Client: The target is a JAB domain-containing protein from Chryseobacterium: MNFKFENIKITIDESLLDIFNEYIQDDQKKNEAGGILTGLIYKDMVEVCNCSVPSSHDRRSRYNFVRSKIAAQEFLINRFKISDGREIYLGEWHTHPEQYPTPSYCDIVSFKKTIKTNKFYSELFFMIIVGTKGYYLAIYNKKGKVCYESKIPLE

The starting nanobody, numbered sequentially along its chain, is: EVQLVESGGGLVQAGGSLRLSCAASGFTVSRRPVDWYRQAPGKQRVVVASILTSGTTFYSNSVKGRFTISRDNAKNTVYLQMNSLKPEDTAVYYCAAIAIPKGEPPRPYWGQGTQVTVSS

Consultant: All structures and effects on binding here are computed, not measured.

Client: Would swapping the starting design for the D35F+L52I+Y59H variant improve our hit?

Consultant: No, a large predicted setback, with no reliable binding pose. Originally, CDR1's D35 forms a salt bridge with target R79, while CDR2's L52 rests on target C49 and Y59 grazes target I82. Phenylalanine cannot keep that bridge, a plausible cause, though the mutations aren't separated.

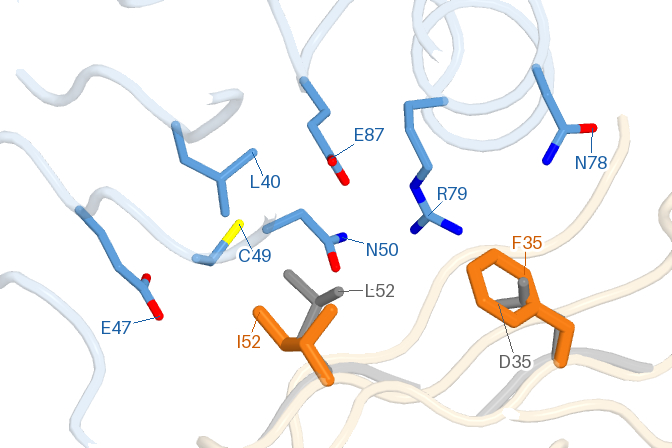
L52I+D35F overlaid on the earlier pose, with old side chains gray, new ones orange, and target residues, including C49 and R79, blue. Only one of the repeated predictions is pictured each time, with dashes for its possible hydrogen bonds; the description keeps to bonds found in a majority of the models.

Client: Is I100T deleterious to binding?

Consultant: Yes, it is predicted to be severely deleterious. In CDR3, I100 lies against the target helix bearing D18, I19 and E22. Threonine yields no dependable pose, perhaps because its hydroxyl suits that packing poorly.

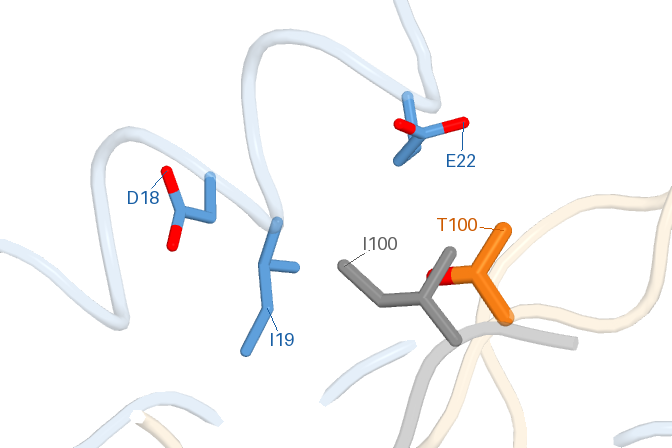
I100T beside target D18, I19 and E22.

Client: Tell me if P106W compromises binding.

Consultant: Yes, modelled binding is badly compromised. CDR3's P106 nestles against target I19, E22 and Y23, and its backbone hydrogen-bonds to Y23. Tryptophan may be too bulky there, but its placement is uncertain.

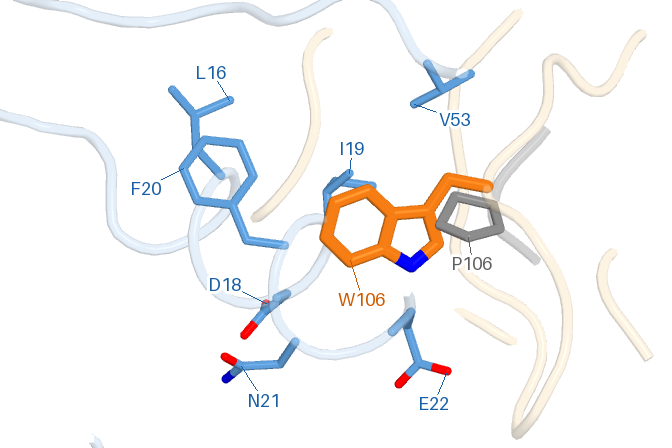
P106W overlaid on the earlier pose, near target I19 and E22.

Client: Tell me whether the L52W variant gains or loses affinity.

Consultant: It loses much of its predicted affinity. Leucine fits against C49 on a target strand. No convincing complex emerges with tryptophan, suggesting limited room.

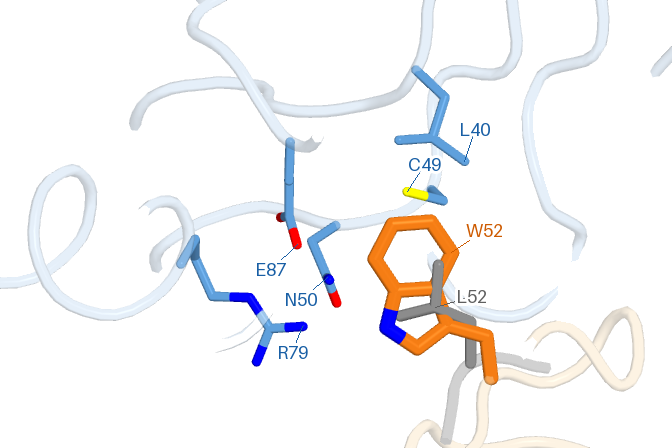
L52W near target L40, C49 and N50.

Client: Would switching to S50Q improve our hit?

Consultant: No, a major computed setback. CDR2's S50 hydrogen-bonds to target R79 and touches I82 on the same helix. Glutamine may be too long to reproduce that geometry, and the pose becomes uncertain.

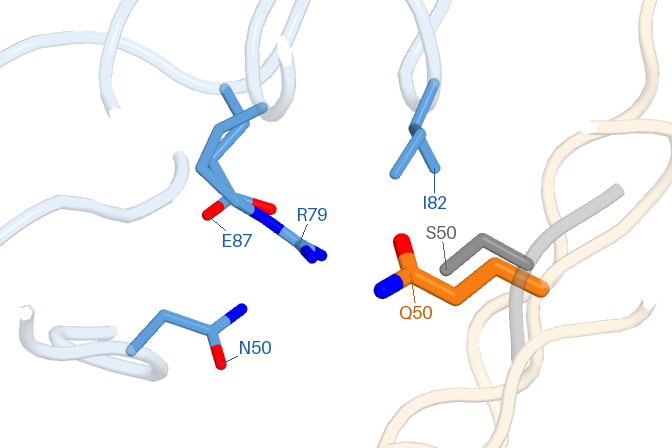
S50Q beside target R79 and I82.

Client: Is R32E+I98L+P106L deleterious?

Consultant: Yes, strongly so in the prediction, with no trustworthy pose. Besides altering P106's helix contact, it replaces CDR1's R32, which hydrogen-bonds to target S15 and touches I19, and CDR3's I98, which meets target V53. Glutamate might be repelled by the acidic helix, but blame can't be assigned.

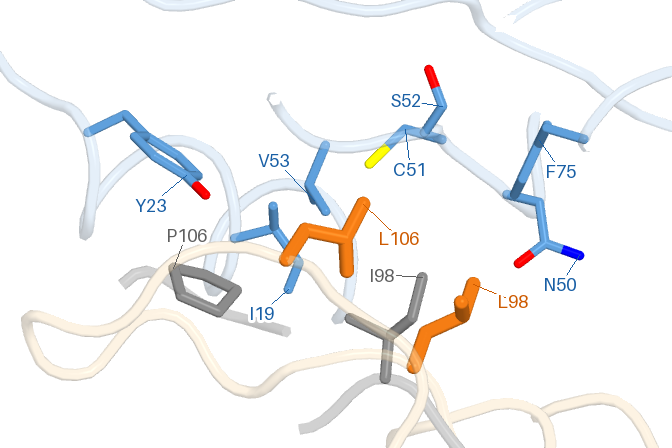
P106L+I98L overlaid on the earlier pose, near target I19, Y23 and V53.

Client: Tell me if Y59L compromises binding.

Consultant: It doesn't; it strengthens predicted binding. Tyrosine and leucine both merely brush target I82, so the contacts don't explain the gain. This variant becomes the template, the design that further mutations build on.

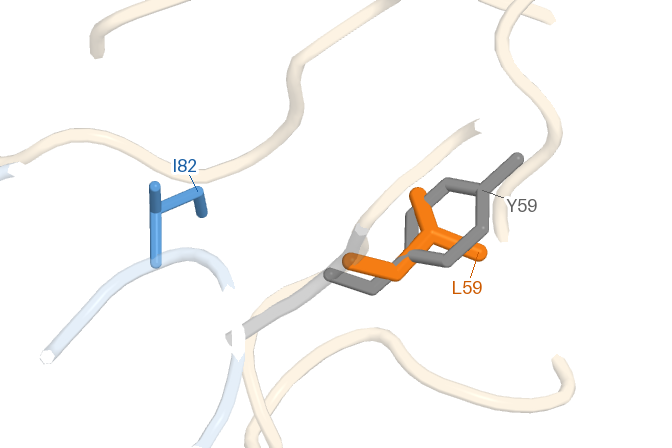
Y59L beside target I82.

Client: Does R32Y gain or lose affinity?

Consultant: Expected affinity falls sharply. In this template R32 leans on target I19, whereas tyrosine leaves the binder without a clear placement. A rigid ring may fit these surroundings less readily than flexible arginine.

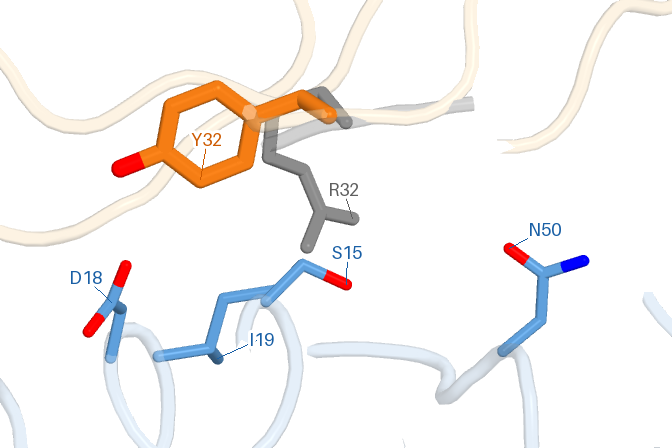
R32Y near target S15, D18 and I19.

Client: Would swapping the template for the P106A variant improve our hit?

Consultant: No, a large predicted setback. Alanine touches target Y23 and hydrogen-bonds to it through the backbone, but gives up proline's packing against target I19 and E22. That reduced coverage may be the cost.

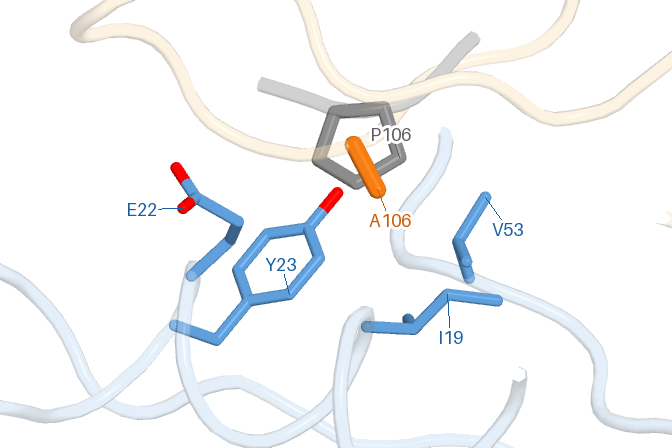
P106A beside target I19, E22 and Y23.

Client: Is I100A deleterious to binding?

Consultant: Yes, it is computed to be highly deleterious, with no settled pose. Trimming isoleucine to a methyl group plausibly leaves a gap over target D18, I19 and E22 that this template cannot make up for.

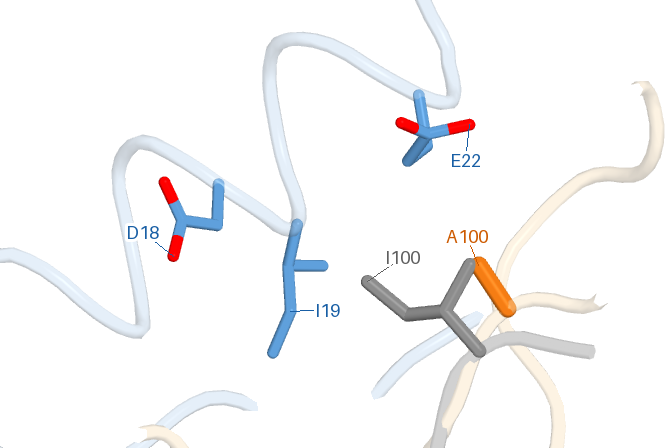
I100A facing target D18, I19 and E22.

Client: Tell me if R31Q+T56N+F58D compromises binding.

Consultant: Yes, predicted binding suffers greatly, and no credible pose remains. In the template, CDR1's R31 pairs with target D18. CDR2's T56 skims target L40 and Y42, while F58 sits among target L40, I82, S83 and R86. Putting a charge into that partly hydrophobic patch is a likely culprit, though not isolated.

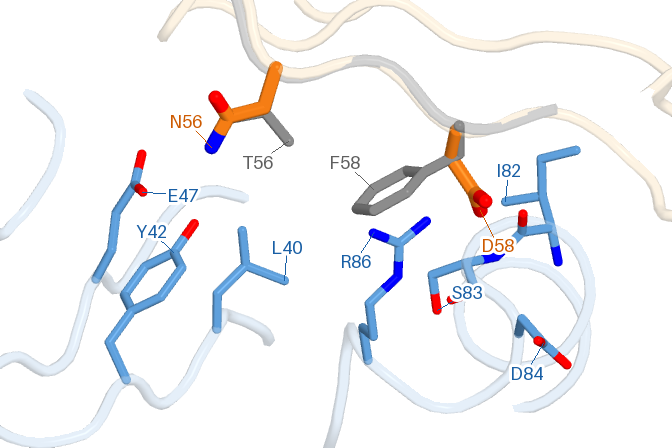
F58D+T56N overlaid on the earlier pose, near target L40, Y42 and I82.

Client: Tell me whether R31T+L59H+I98L gains or loses affinity.

Consultant: Neither; computed affinity is about unchanged, so the template stays. T31 gives up the salt bridge to target D18 and only grazes S15. Position 59 still brushes target I82, and L98 packs against target I19 and V53, where isoleucine made only slight contact with I19. Either the bridge is dispensable or the added packing offsets its loss.

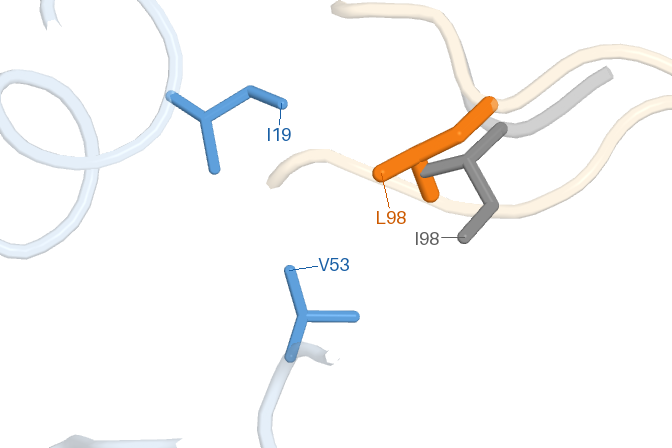
I98L beside target I19 and V53.

Client: Would moving to R31K+T53D+F58V improve our hit?

Consultant: No, a severe modelled setback, with the pose in doubt. Lysine could preserve the bridge to target D18. However, CDR2's T53 hydrogen-bonds to target D13, which aspartate would probably repel, and valine offers less packing surface than F58. Either might be responsible.

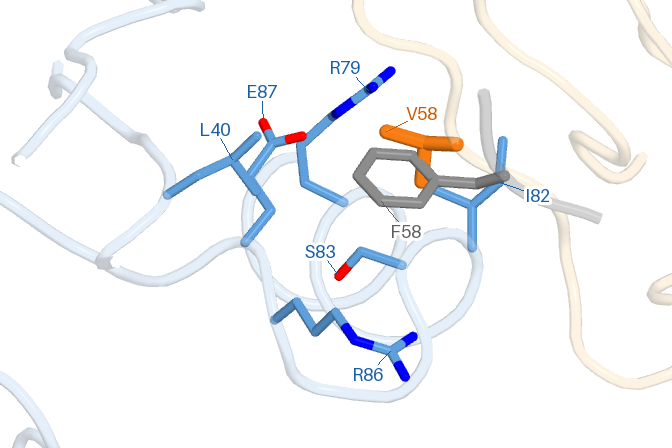
F58V near target L40, I82, S83 and R86.

Client: Is P33T+I100Q+P106L deleterious?

Consultant: Yes, predicted binding is far weaker. CDR1's P33 scarcely reaches target C49 and N50, whereas threonine hydrogen-bonds to N50. Q100 hydrogen-bonds to target E22 but leaves D18 and I19, and L106 keeps proline's partners. Elsewhere, binder R31 gains a salt bridge to target E14, while binder R32 and P105 lose contact with target I19 and Y23, respectively. The new polar contacts apparently don't repay the lost packing.

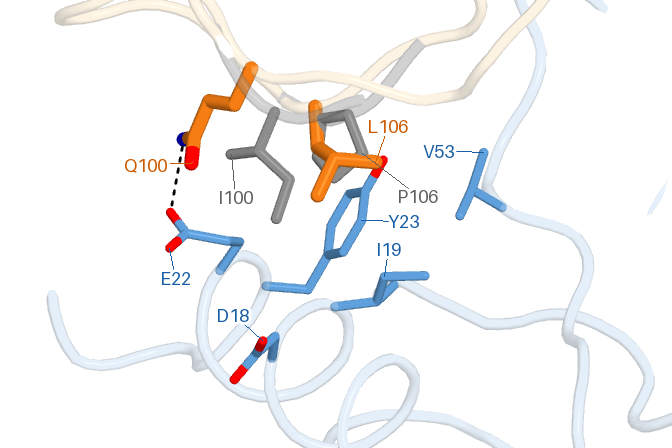
P106L+I100Q beside target D18, I19, E22 and Y23.

Client: Tell me if P33N+I100A+P106A compromises binding.

Consultant: It doesn't; it strengthens modelled binding and becomes the template, retaining Y59L. N33 hydrogen-bonds to target N50 and the backbone of C49. A100 keeps only target E22, while A106 touches target I19 and makes a backbone hydrogen bond to Y23. Binder R32 trades target I19 for a salt bridge with E22.

Each alanine is harmful alone, so context matters. Asparagine's amide may supply a compensating anchor, or the two small residues may let CDR3 settle differently together.

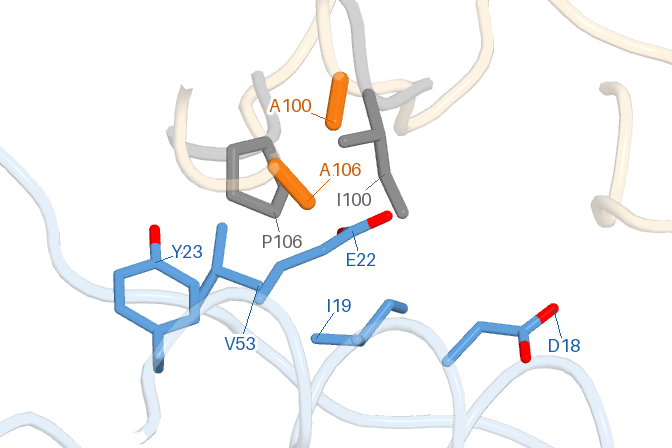
P106A+I100A beside target D18, I19, E22 and Y23.

Client: Does S54D+F58M+I98V gain or lose affinity?

Consultant: It loses predicted affinity heavily, and the binder docks differently. CDR2's position 54 moves from the edge of target E47 to F75, N78 and R79. M58 leaves phenylalanine's patch for target A71 and E74, and position 98 shifts from target I19 and V53 to P54, S55 and S56. Losing the aromatic anchor may contribute, but these contacts reflect the whole binder moving.

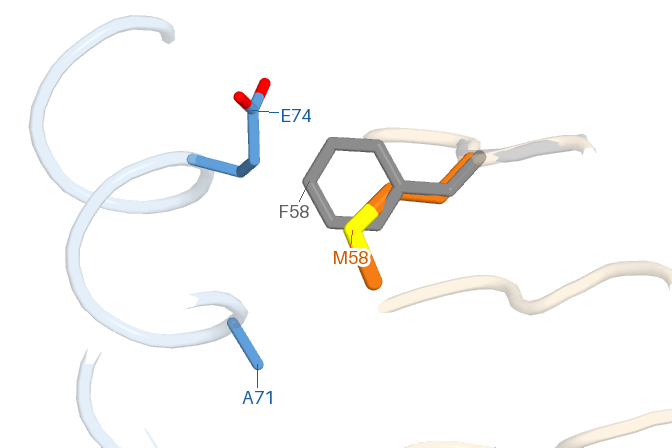
F58M near target A71 and E74, with the earlier binder overlaid on the variant's pose.

Client: Would replacing the template with the R32H variant improve our hit?

Consultant: No, a large computed setback. Arginine's salt bridge to target E22 disappears, and histidine, shorter and mostly uncharged, finds no lasting contact to replace it.

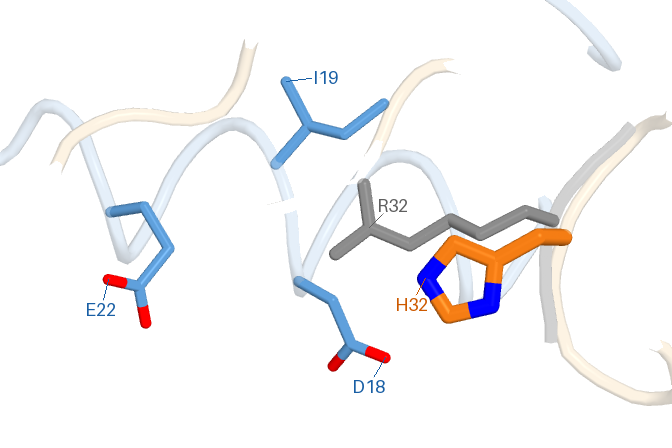
R32H near target D18, I19 and E22.

Client: Is R32Y deleterious on this template?

Consultant: No; it is predicted to be advantageous, and it is kept. Tyrosine also gives up the bridge to target E22, but lies against S15 and D18 and hydrogen-bonds to D18. Binder A100 now reaches target D18 and I19, and A106 reaches target E22, although P105 leaves target Y23. Since this mutation is harmful before P33N+I100A+P106A, those changes may create room for the ring.

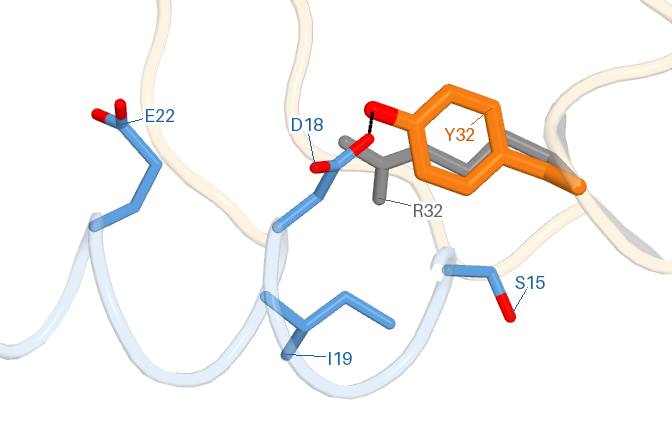
R32Y beside target S15, D18, I19 and E22.

Client: Which design is best overall?

Consultant: The R32Y+P33N+Y59L+I100A+P106A variant, which has a confidently modelled interface and is predicted to bind far better than the start: EVQLVESGGGLVQAGGSLRLSCAASGFTVSRYNVDWYRQAPGKQRVVVASILTSGTTFLSNSVKGRFTISRDNAKNTVYLQMNSLKPEDTAVYYCAAIAAPKGEPARPYWGQGTQVTVSS

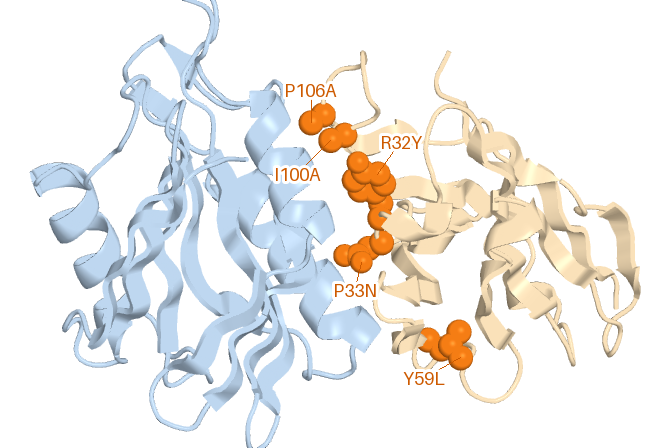
The whole final complex, with the target pale blue, the binder pale orange and the mutated side chains as orange spheres.

Client: What does this target want from a binder?

Consultant: The predictions favor close coverage of the target helix from S15 to Y23. Tyrosine at binder position 32 and small alanines at 100 and 106 provide it, with N33 hydrogen-bonding to target C49 and N50. Treat these as a set, since the tyrosine and each alanine fare badly alone.

They also favor keeping acidic D35 and small, polar S50 against target R79, compact hydrophobic L52 on target C49, T53's hydroxyl at target D13, and aromatic F58 by target L40 and I82. The evidence for D35, T53 and F58 comes only from combined mutations. Leucine is preferred to tyrosine at 59 for unclear reasons, while R31's salt bridge appears negotiable.

Avoid tryptophan at 52 or 106, glutamine at 50, histidine at 32 and polar side chains at 100, and judge each mutation alongside its neighbors.